User: The target is a bacterial HEPN domain-containing protein, paired with a 65-residue minibinder.

Target sequence: MKNETTQWLAHATENLASATLLLKHKLFNSCLQNVQQCIEKSLKAAMIEHSLKLLKTHSIAELKQLLANKQIVTTLSDDECDFIDSIYLPSRYPLGNVLPHFVPDEEICINALSLAERTINEIKSQL

Starting binder: MIEEVRRVIRNIQETREAMRNGAPVKSYMLKDKDGNDVIDAADMEESDLRMFERLARKRLRELLQ

This is the structural model for those sequences.
């Protein structure tokens, strides 16, 4: 495993640990932001390990597709990718009139944490 | 809601097209849930507009079911 790949995975692991702690303290928005960062960094780590050029994007759906085009597959569904992307956009831009609207809660965070754990573990097992 | 989503998608497509072609980018104010202007699409990164368009199209499909 490349040194740069290890560094991306270390940061992703720290994001997962942060999300877990934030959920325990009921800081749901921050939990979700760390989940998105964990997944994004895990997918970018896979791109680095396979010598793919890092695209300037924060979209989980786009990263998944770029990896799939090179036969690097994860179990994230398209709906799961869209869910994580719907966390990212409102965290950067307070847009809400046309996109899916949800109020973060504990159940959403538990499910999101499960996605992050699944994704980083899958990536680690393939690298 | 359907017409608002369609209008937003159309304007985002125009903004993205201008960015990709190097043409002058017209201002288009995006709104929060209460209808307040919050950001000009012209000030967003094209990759974020691309993500927004994709999610808005998903929303439109759900509304049309």
């Amino acid at each position: 495993m490349k040194n740069e790949t290890t560094q991306w995975l270390a940061h992703a692991t720290e994001n997962l640990a942060s999300a877990t702690l934030l959920l325990k303290h009921k800081l749901f928005n921050s939990c979700l932001q760390n989940v998105q960062q964990c997944i994004e960094k895990s997918l970018k780590a896979a791109m680095i390990e396979h010598s793919l050029k890092l695209l300037k994007t924060h979209s989980i759906a786009e990263l998944k597709q770029l990896l799939a085009n090179k036969q690097i597959v994860t179990t994230l569904s398209d709906d799961e990718c869209d869910f994580i992307d719907s966390i990212y956009l409102p965290s950067r831009y307070p847009l809400g009139n046309v996109l899916p609207h949800f109020v973060p809660d504990e159940e959403i965070c538990i499910n999101a944490l499960s996605l992050a754990e699944r994704t980083i573990n899958e990536i680690k097992s393939q690298l | 809601m359907i017409e608002e989503v369609r209008r937003v998608i159309r304007n985002i497509q125009e903004t993205r097209e201008a960015m990709r072609n190097g043409a002058p980018v017209k201002s288009y104010m995006l709104k929060d849930k209460d209808g307040n202007d919050v950001i000009d699409a012209a000030d967003m990164e094209e990759s974020d507009l691309r993500m927004f368009e994709r999610l808005a199209r998903k929303r439109l499909r759900e509304l049309l079911q």

What is the site like?

Advisor: It combines acidic helical residues, including Glu62, Asp79, Asp82 and Asp85, with Tyr88, Leu89 and a largely hydrophobic loop from Tyr93 to Pro100. All structures and binding outcomes here are predictions, with no experimental measurements behind them.

User: What does D32Y+E45W+D48V do?

Advisor: Binder Asp32 grazes the target loop, Glu45 pairs with target Lys56, and Asp48 hydrogen-bonds to target Tyr88 and Tyr93 while pairing with Arg92. The mutant is predicted to impair binding severely and is dropped. It cannot be placed reliably on the target. Losing Asp48's polar network may contribute, though the substitutions are not separated.

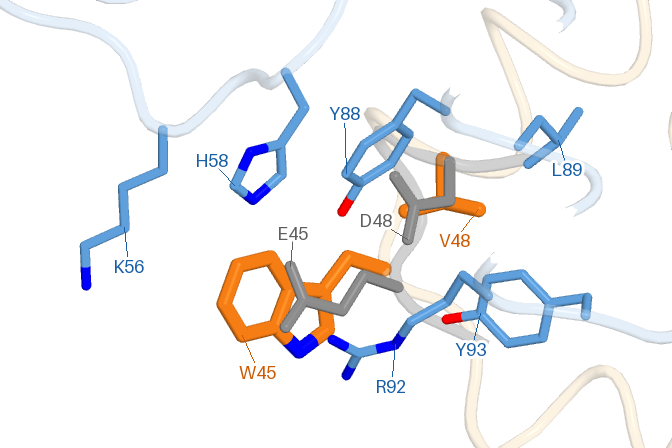
D48V and E45W are shown near target Lys56, Tyr88, Arg92 and Tyr93, with old side chains gray, new ones orange and target residues blue. Here and below, any dashes link polar atoms that lie close in one sampled model; some don't hold up in repeat predictions, and the text doesn't count them.

User: What about A56L?

Advisor: Ala56, in the binder's second helix, just reaches target Leu99. Predicted binding is essentially unchanged, so the starting design stays. Leucine rests against target Val98 and Leu99, but binder Lys31 loses its backbone hydrogen bond to target Gly96, perhaps offsetting the added packing.

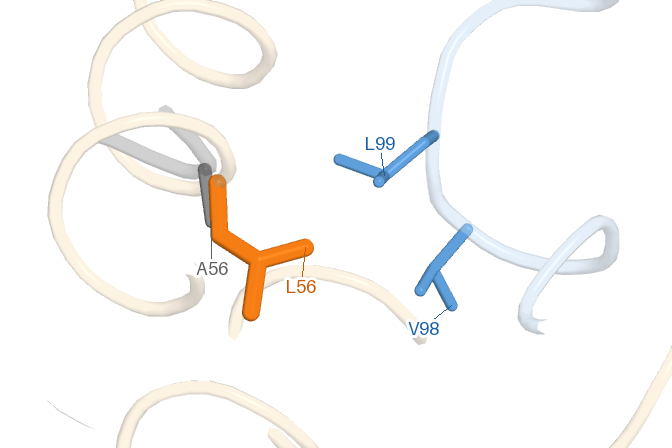
A56L is shown with target Val98 and Leu99.

User: And M51I+A56L+R59N?

Advisor: In that same helix, Met51 lies against target His58, Ser59, Asp85, Tyr88 and Leu89, while Ala56 and Arg59 graze target Leu99 and Val98, respectively. This is a better predicted binder and becomes the best design so far. Ile51 keeps those partners except His58, Leu56 meets target Leu99, and Asn59 meets target Pro100, although the binder's first helix loses contacts. The second helix may fit more snugly. Since A56L alone makes little difference, the other substitutions or the combination probably matter.

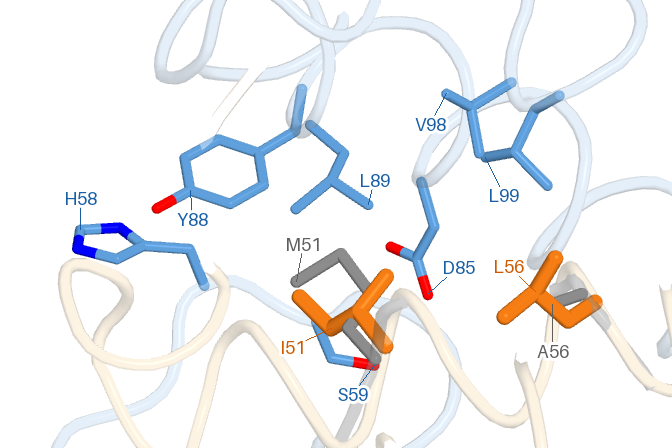
M51I and A56L are shown with target Asp85, Tyr88, Leu89, Val98 and Leu99.

User: How does M44Y+R50P+N59D fare?

Advisor: Binder Met44 touches target Tyr93, Arg50 forms a salt bridge with target Glu62, and Asn59 touches target Pro100. Predicted binding is greatly reduced, and the mutant is discarded. No dependable arrangement emerges. Proline removes a positive charge and could distort the helix, but any of the substitutions may contribute.

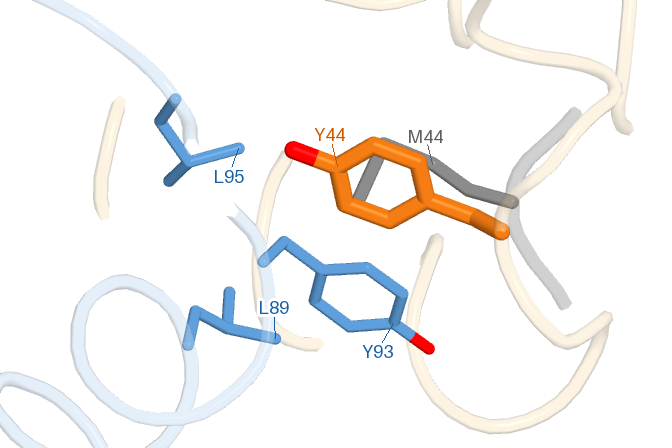
M44Y is shown near target Leu89, Tyr93 and Leu95.

User: What happens with I51V+N59S?

Advisor: Binder Ile51 contacts target Ser59, Asp85, Tyr88 and Leu89, and Asn59 contacts target Pro100. The result is a much poorer predicted binder, which is not kept. Val51 no longer reaches target Ser59, while the binder's new Ser59 still meets Pro100. Both side chains shrink, so looser packing is plausible, though the contacts hardly explain so large a drop.

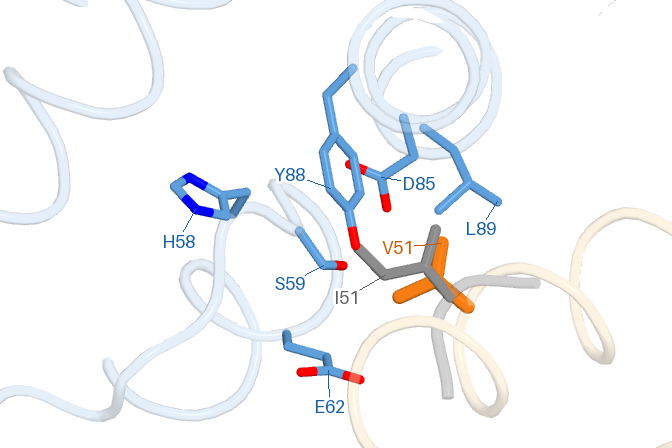
I51V is shown among target Ser59, Asp85, Tyr88 and Leu89.

User: And E45W+L55K+L56F?

Advisor: Binder Glu45 has a backbone hydrogen bond to target Tyr93, Leu55 lies against target Asp82, Ser86 and Leu99, and Leu56 also meets Leu99. Together the substitutions are predicted to impair binding sharply and are dropped. The modelled placement is too uncertain to give contacts. A charge beside Leu99 or crowding by the aromatic rings could be responsible.

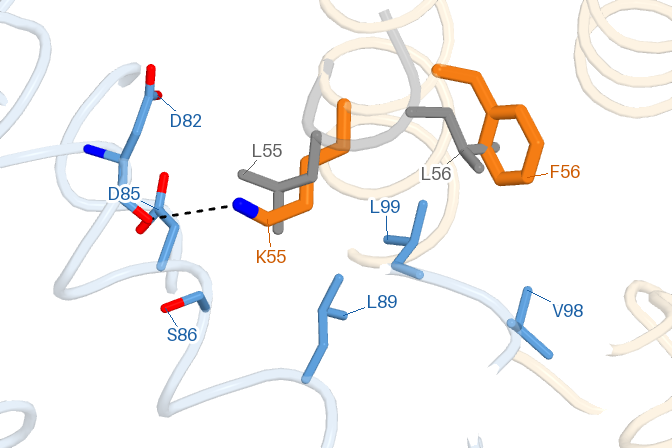
L55K and L56F are shown near target Asp82, Ser86, Val98 and Leu99.

User: What does D48L do alone?

Advisor: Binder Asp48, early in the second helix, hydrogen-bonds to target Tyr88 and Tyr93 and pairs with Arg92. Predicted binding falls steeply, so aspartate stays. Leucine merely rests against Tyr88. It is similar in size but lacks the carboxylate, suggesting that these polar interactions matter more than the hydrophobic contacts gained elsewhere.

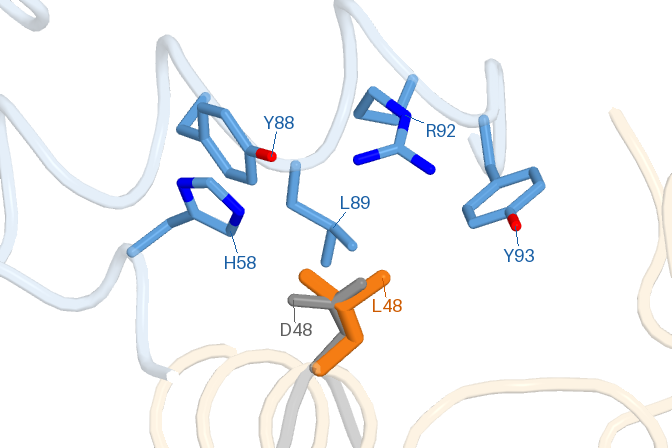
D48L is shown with target Tyr88, Arg92 and Tyr93.

User: How about K33R+E45D+F52H?

Advisor: Binder Lys33 and Glu45 make backbone hydrogen bonds to target Asn97 and Tyr93, respectively, and Phe52 nestles among target Leu89, Val98 and Leu99. This mutant is a poorer predicted binder and is set aside. Arg33 hydrogen-bonds to target His101, Asp45 pairs with target Arg92, and His52 trades target Val98 for Leu95. A polar ring in this hydrophobic patch may outweigh the new bonds, though its effect is not isolated.

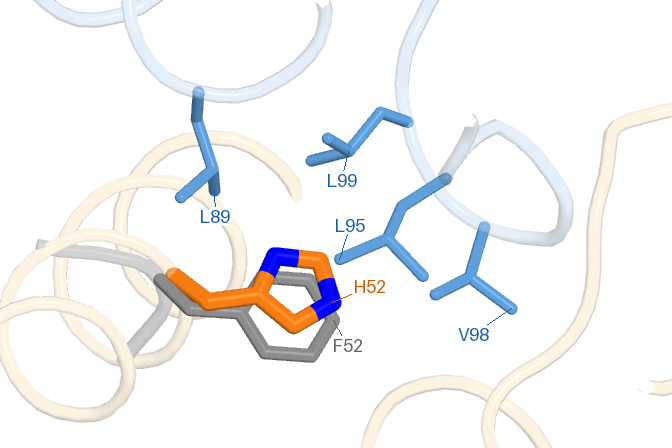
F52H is shown among target Leu89, Leu95, Val98 and Leu99.

User: And D32E+L55F?

Advisor: Binder Asp32, in a loop, brushes target Asn97, and Leu55 contacts target Asp82, Ser86 and Leu99. Predicted binding stays about level, and neither substitution is kept. Glu32 settles against Asn97 and Phe55 adds target Asp85, but binder Lys33 and Ile51 lose those same partners. The contacts may simply be redistributed.

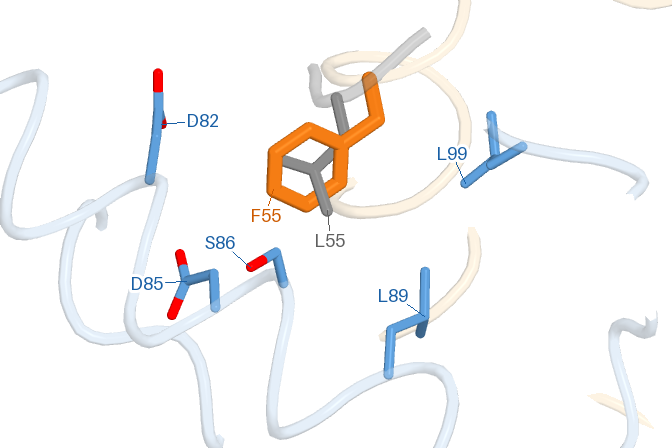
L55F is shown with target Asp82, Asp85, Ser86 and Leu99.

User: What comes of K33L+R54P?

Advisor: Binder Lys33 contacts target Asn97, while Arg54 hydrogen-bonds to target Ser59 and forms salt bridges with Asp82 and Asp85. The pair is predicted to impair binding greatly and is rejected. Leu33 preserves the Asn97 contacts, whereas Pro54 has no lasting partner. Proline is the likelier cause, since it removes charge pairing and a backbone hydrogen-bond donor within the helix.

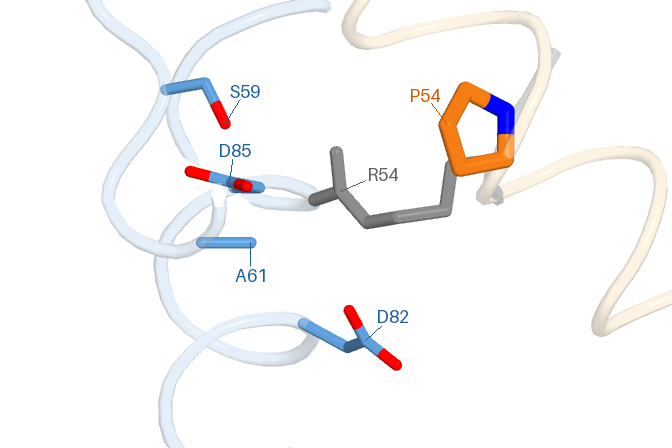
R54P is shown near target Ser59, Asp82 and Asp85.

User: What about I39Q?

Advisor: Ile39, on the binder's second strand, touches target Tyr93. Predicted binding is improved, making this the best design so far. Gln39 contacts both Tyr93 and Pro94, and binder Leu30 and Val38 pick up target Leu95 and Pro94, respectively. The strands may sit better against the target loop, as glutamine shows no new hydrogen bond to it.

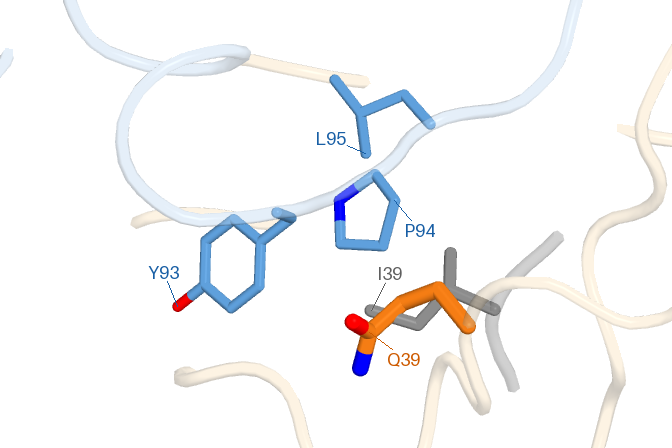
I39Q is shown with target Tyr93, Pro94 and Leu95.

User: And Q13V+A41L?

Advisor: Neither Gln13, in the binder's first helix, nor Ala41, in a loop, consistently touches the target. The mutant is predicted to improve binding and becomes the best design so far. The new side chains also stay off the interface. Binder Met1 gains target Asn97 while some other contacts disappear. The contacts do not explain the gain, although an effect on the binder's own fold is possible.

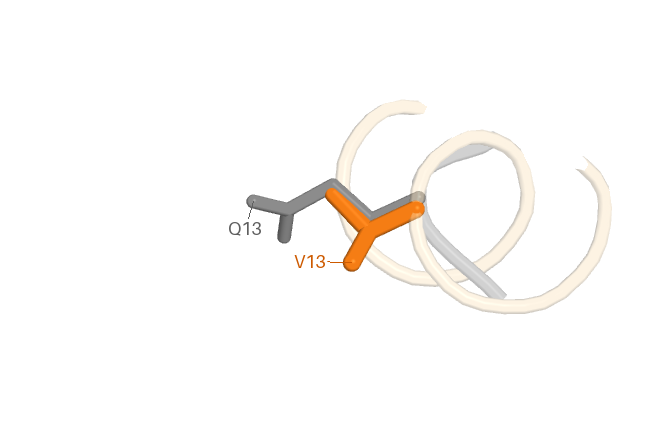
Q13V is shown with no target residue near enough to draw.

User: How does V38K fare?

Advisor: Val38, on the binder's second strand, leans on target Pro94. Predicted binding is about the same, so valine remains. Lysine keeps that contact, perhaps through the hydrocarbon part of its side chain, and finds no salt-bridge partner on the target.

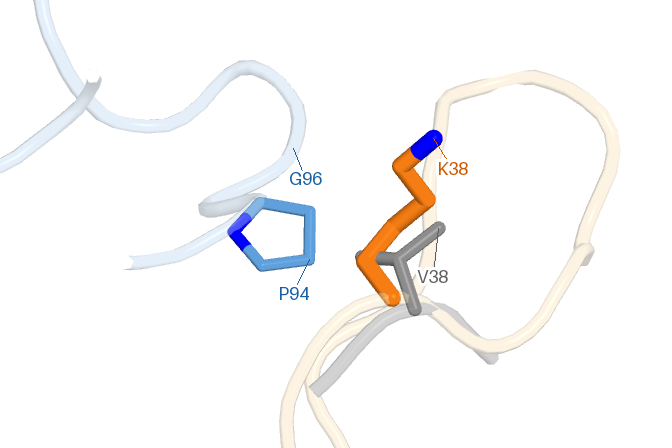
V38K is shown beside target Pro94 and Gly96.

User: What does M1Y+F52L do?

Advisor: Binder Met1 touches target Asn97, and Phe52 now contacts target Leu89, Leu95, Val98 and Leu99. Predicted binding is reduced, and the mutant is dropped. Tyr1 hydrogen-bonds to the Val98 backbone, but binder Asn59 loses its bond there, and Leu52 reaches only the target leucines. As with histidine, a smaller residue at position 52 may fill the patch less well, though M1Y could contribute.

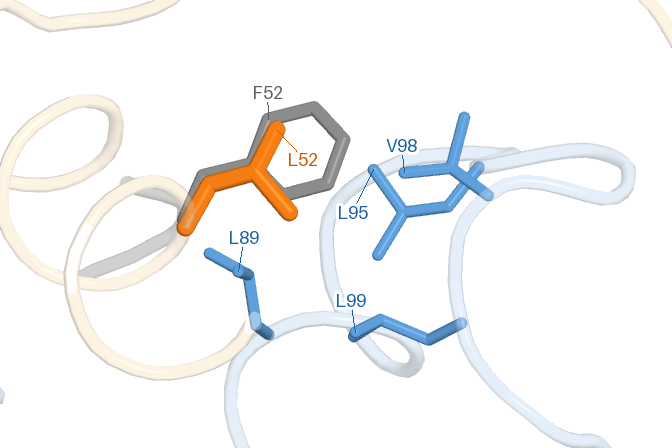
F52L is shown among target Leu89, Leu95, Val98 and Leu99.

User: And M44Y+N59A?

Advisor: Binder Met44, in a loop, rests on target Tyr93, while Asn59 touches target Pro100 and hydrogen-bonds to the Val98 backbone. This is a poorer predicted binder and is not carried forward. Tyr44 keeps Tyr93 and bonds to the backbone of target Pro94, but Ala59 only skims target Leu99. Losing asparagine's contacts may cost more than tyrosine adds.

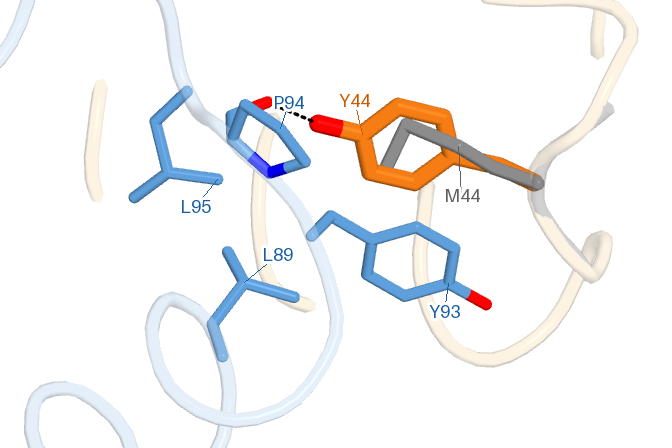
M44Y is shown with target Tyr93, Pro94 and Leu95.

User: What about Q39W?

Advisor: Binder Gln39 lies against target Tyr93 and Pro94. Predicted binding hardly changes, so glutamine stays. Tryptophan has the same partners, suggesting that reaching both matters more here than polarity.

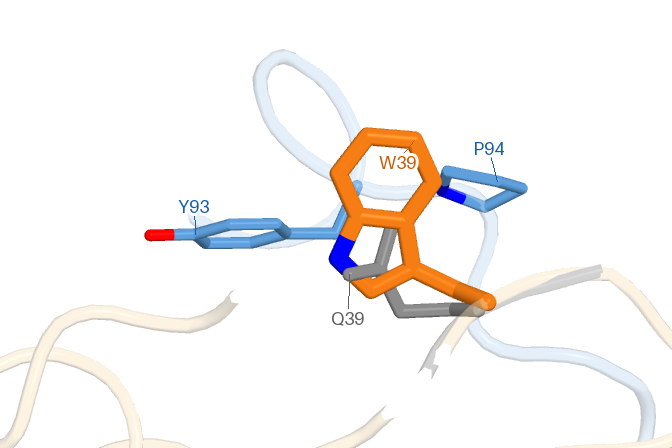
Q39W is shown beside target Tyr93 and Pro94.

User: Which design is best overall?

Advisor: The one carrying Q13V+I39Q+A41L+M51I+A56L+R59N is a far better predicted binder than the start, with a confidently modelled interface.

Its sequence is: MIEEVRRVIRNIVETREAMRNGAPVKSYMLKDKDGNDVQDLADMEESDLRIFERLLRKNLRELLQ

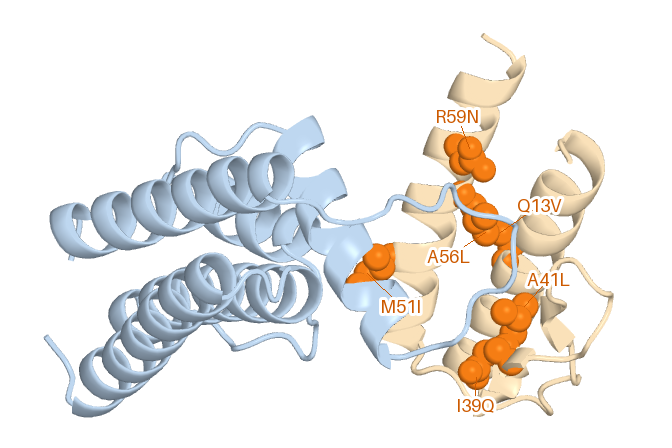
The whole final complex shows the target in pale blue and the binder in pale orange, with side chains that differ from the start as orange spheres.

User: What does this target want from a binder?

Advisor: The predictions favor an interface carried by the binder's second helix. The clearest requirement is Asp48, whose carboxylate bonds to target Tyr88 and Tyr93. Evidence from combined substitutions supports Ile51 against target Tyr88 and Leu89, Phe52 in the hydrophobic patch, and Asn59 beside target Val98 and Pro100. Binder Leu55 and Leu56 extend the packing, with phenylalanine apparently tolerated at 55. Positive charges meet the acidic surface: binder Arg50 pairs with target Glu62, Arg54 with target Asp82 and Asp85, and Lys58 with target Asp79 and Asp82. Binder position 39 favors a side chain reaching both target Tyr93 and Pro94, while 38 accepts valine or lysine.

The predictions argue against a hydrophobic replacement for Asp48. Less certainly, because these changes come with others, they disfavor proline in the second helix, lysine at 55, tryptophan at 45, and shrinking Ile51, Phe52 or Asn59.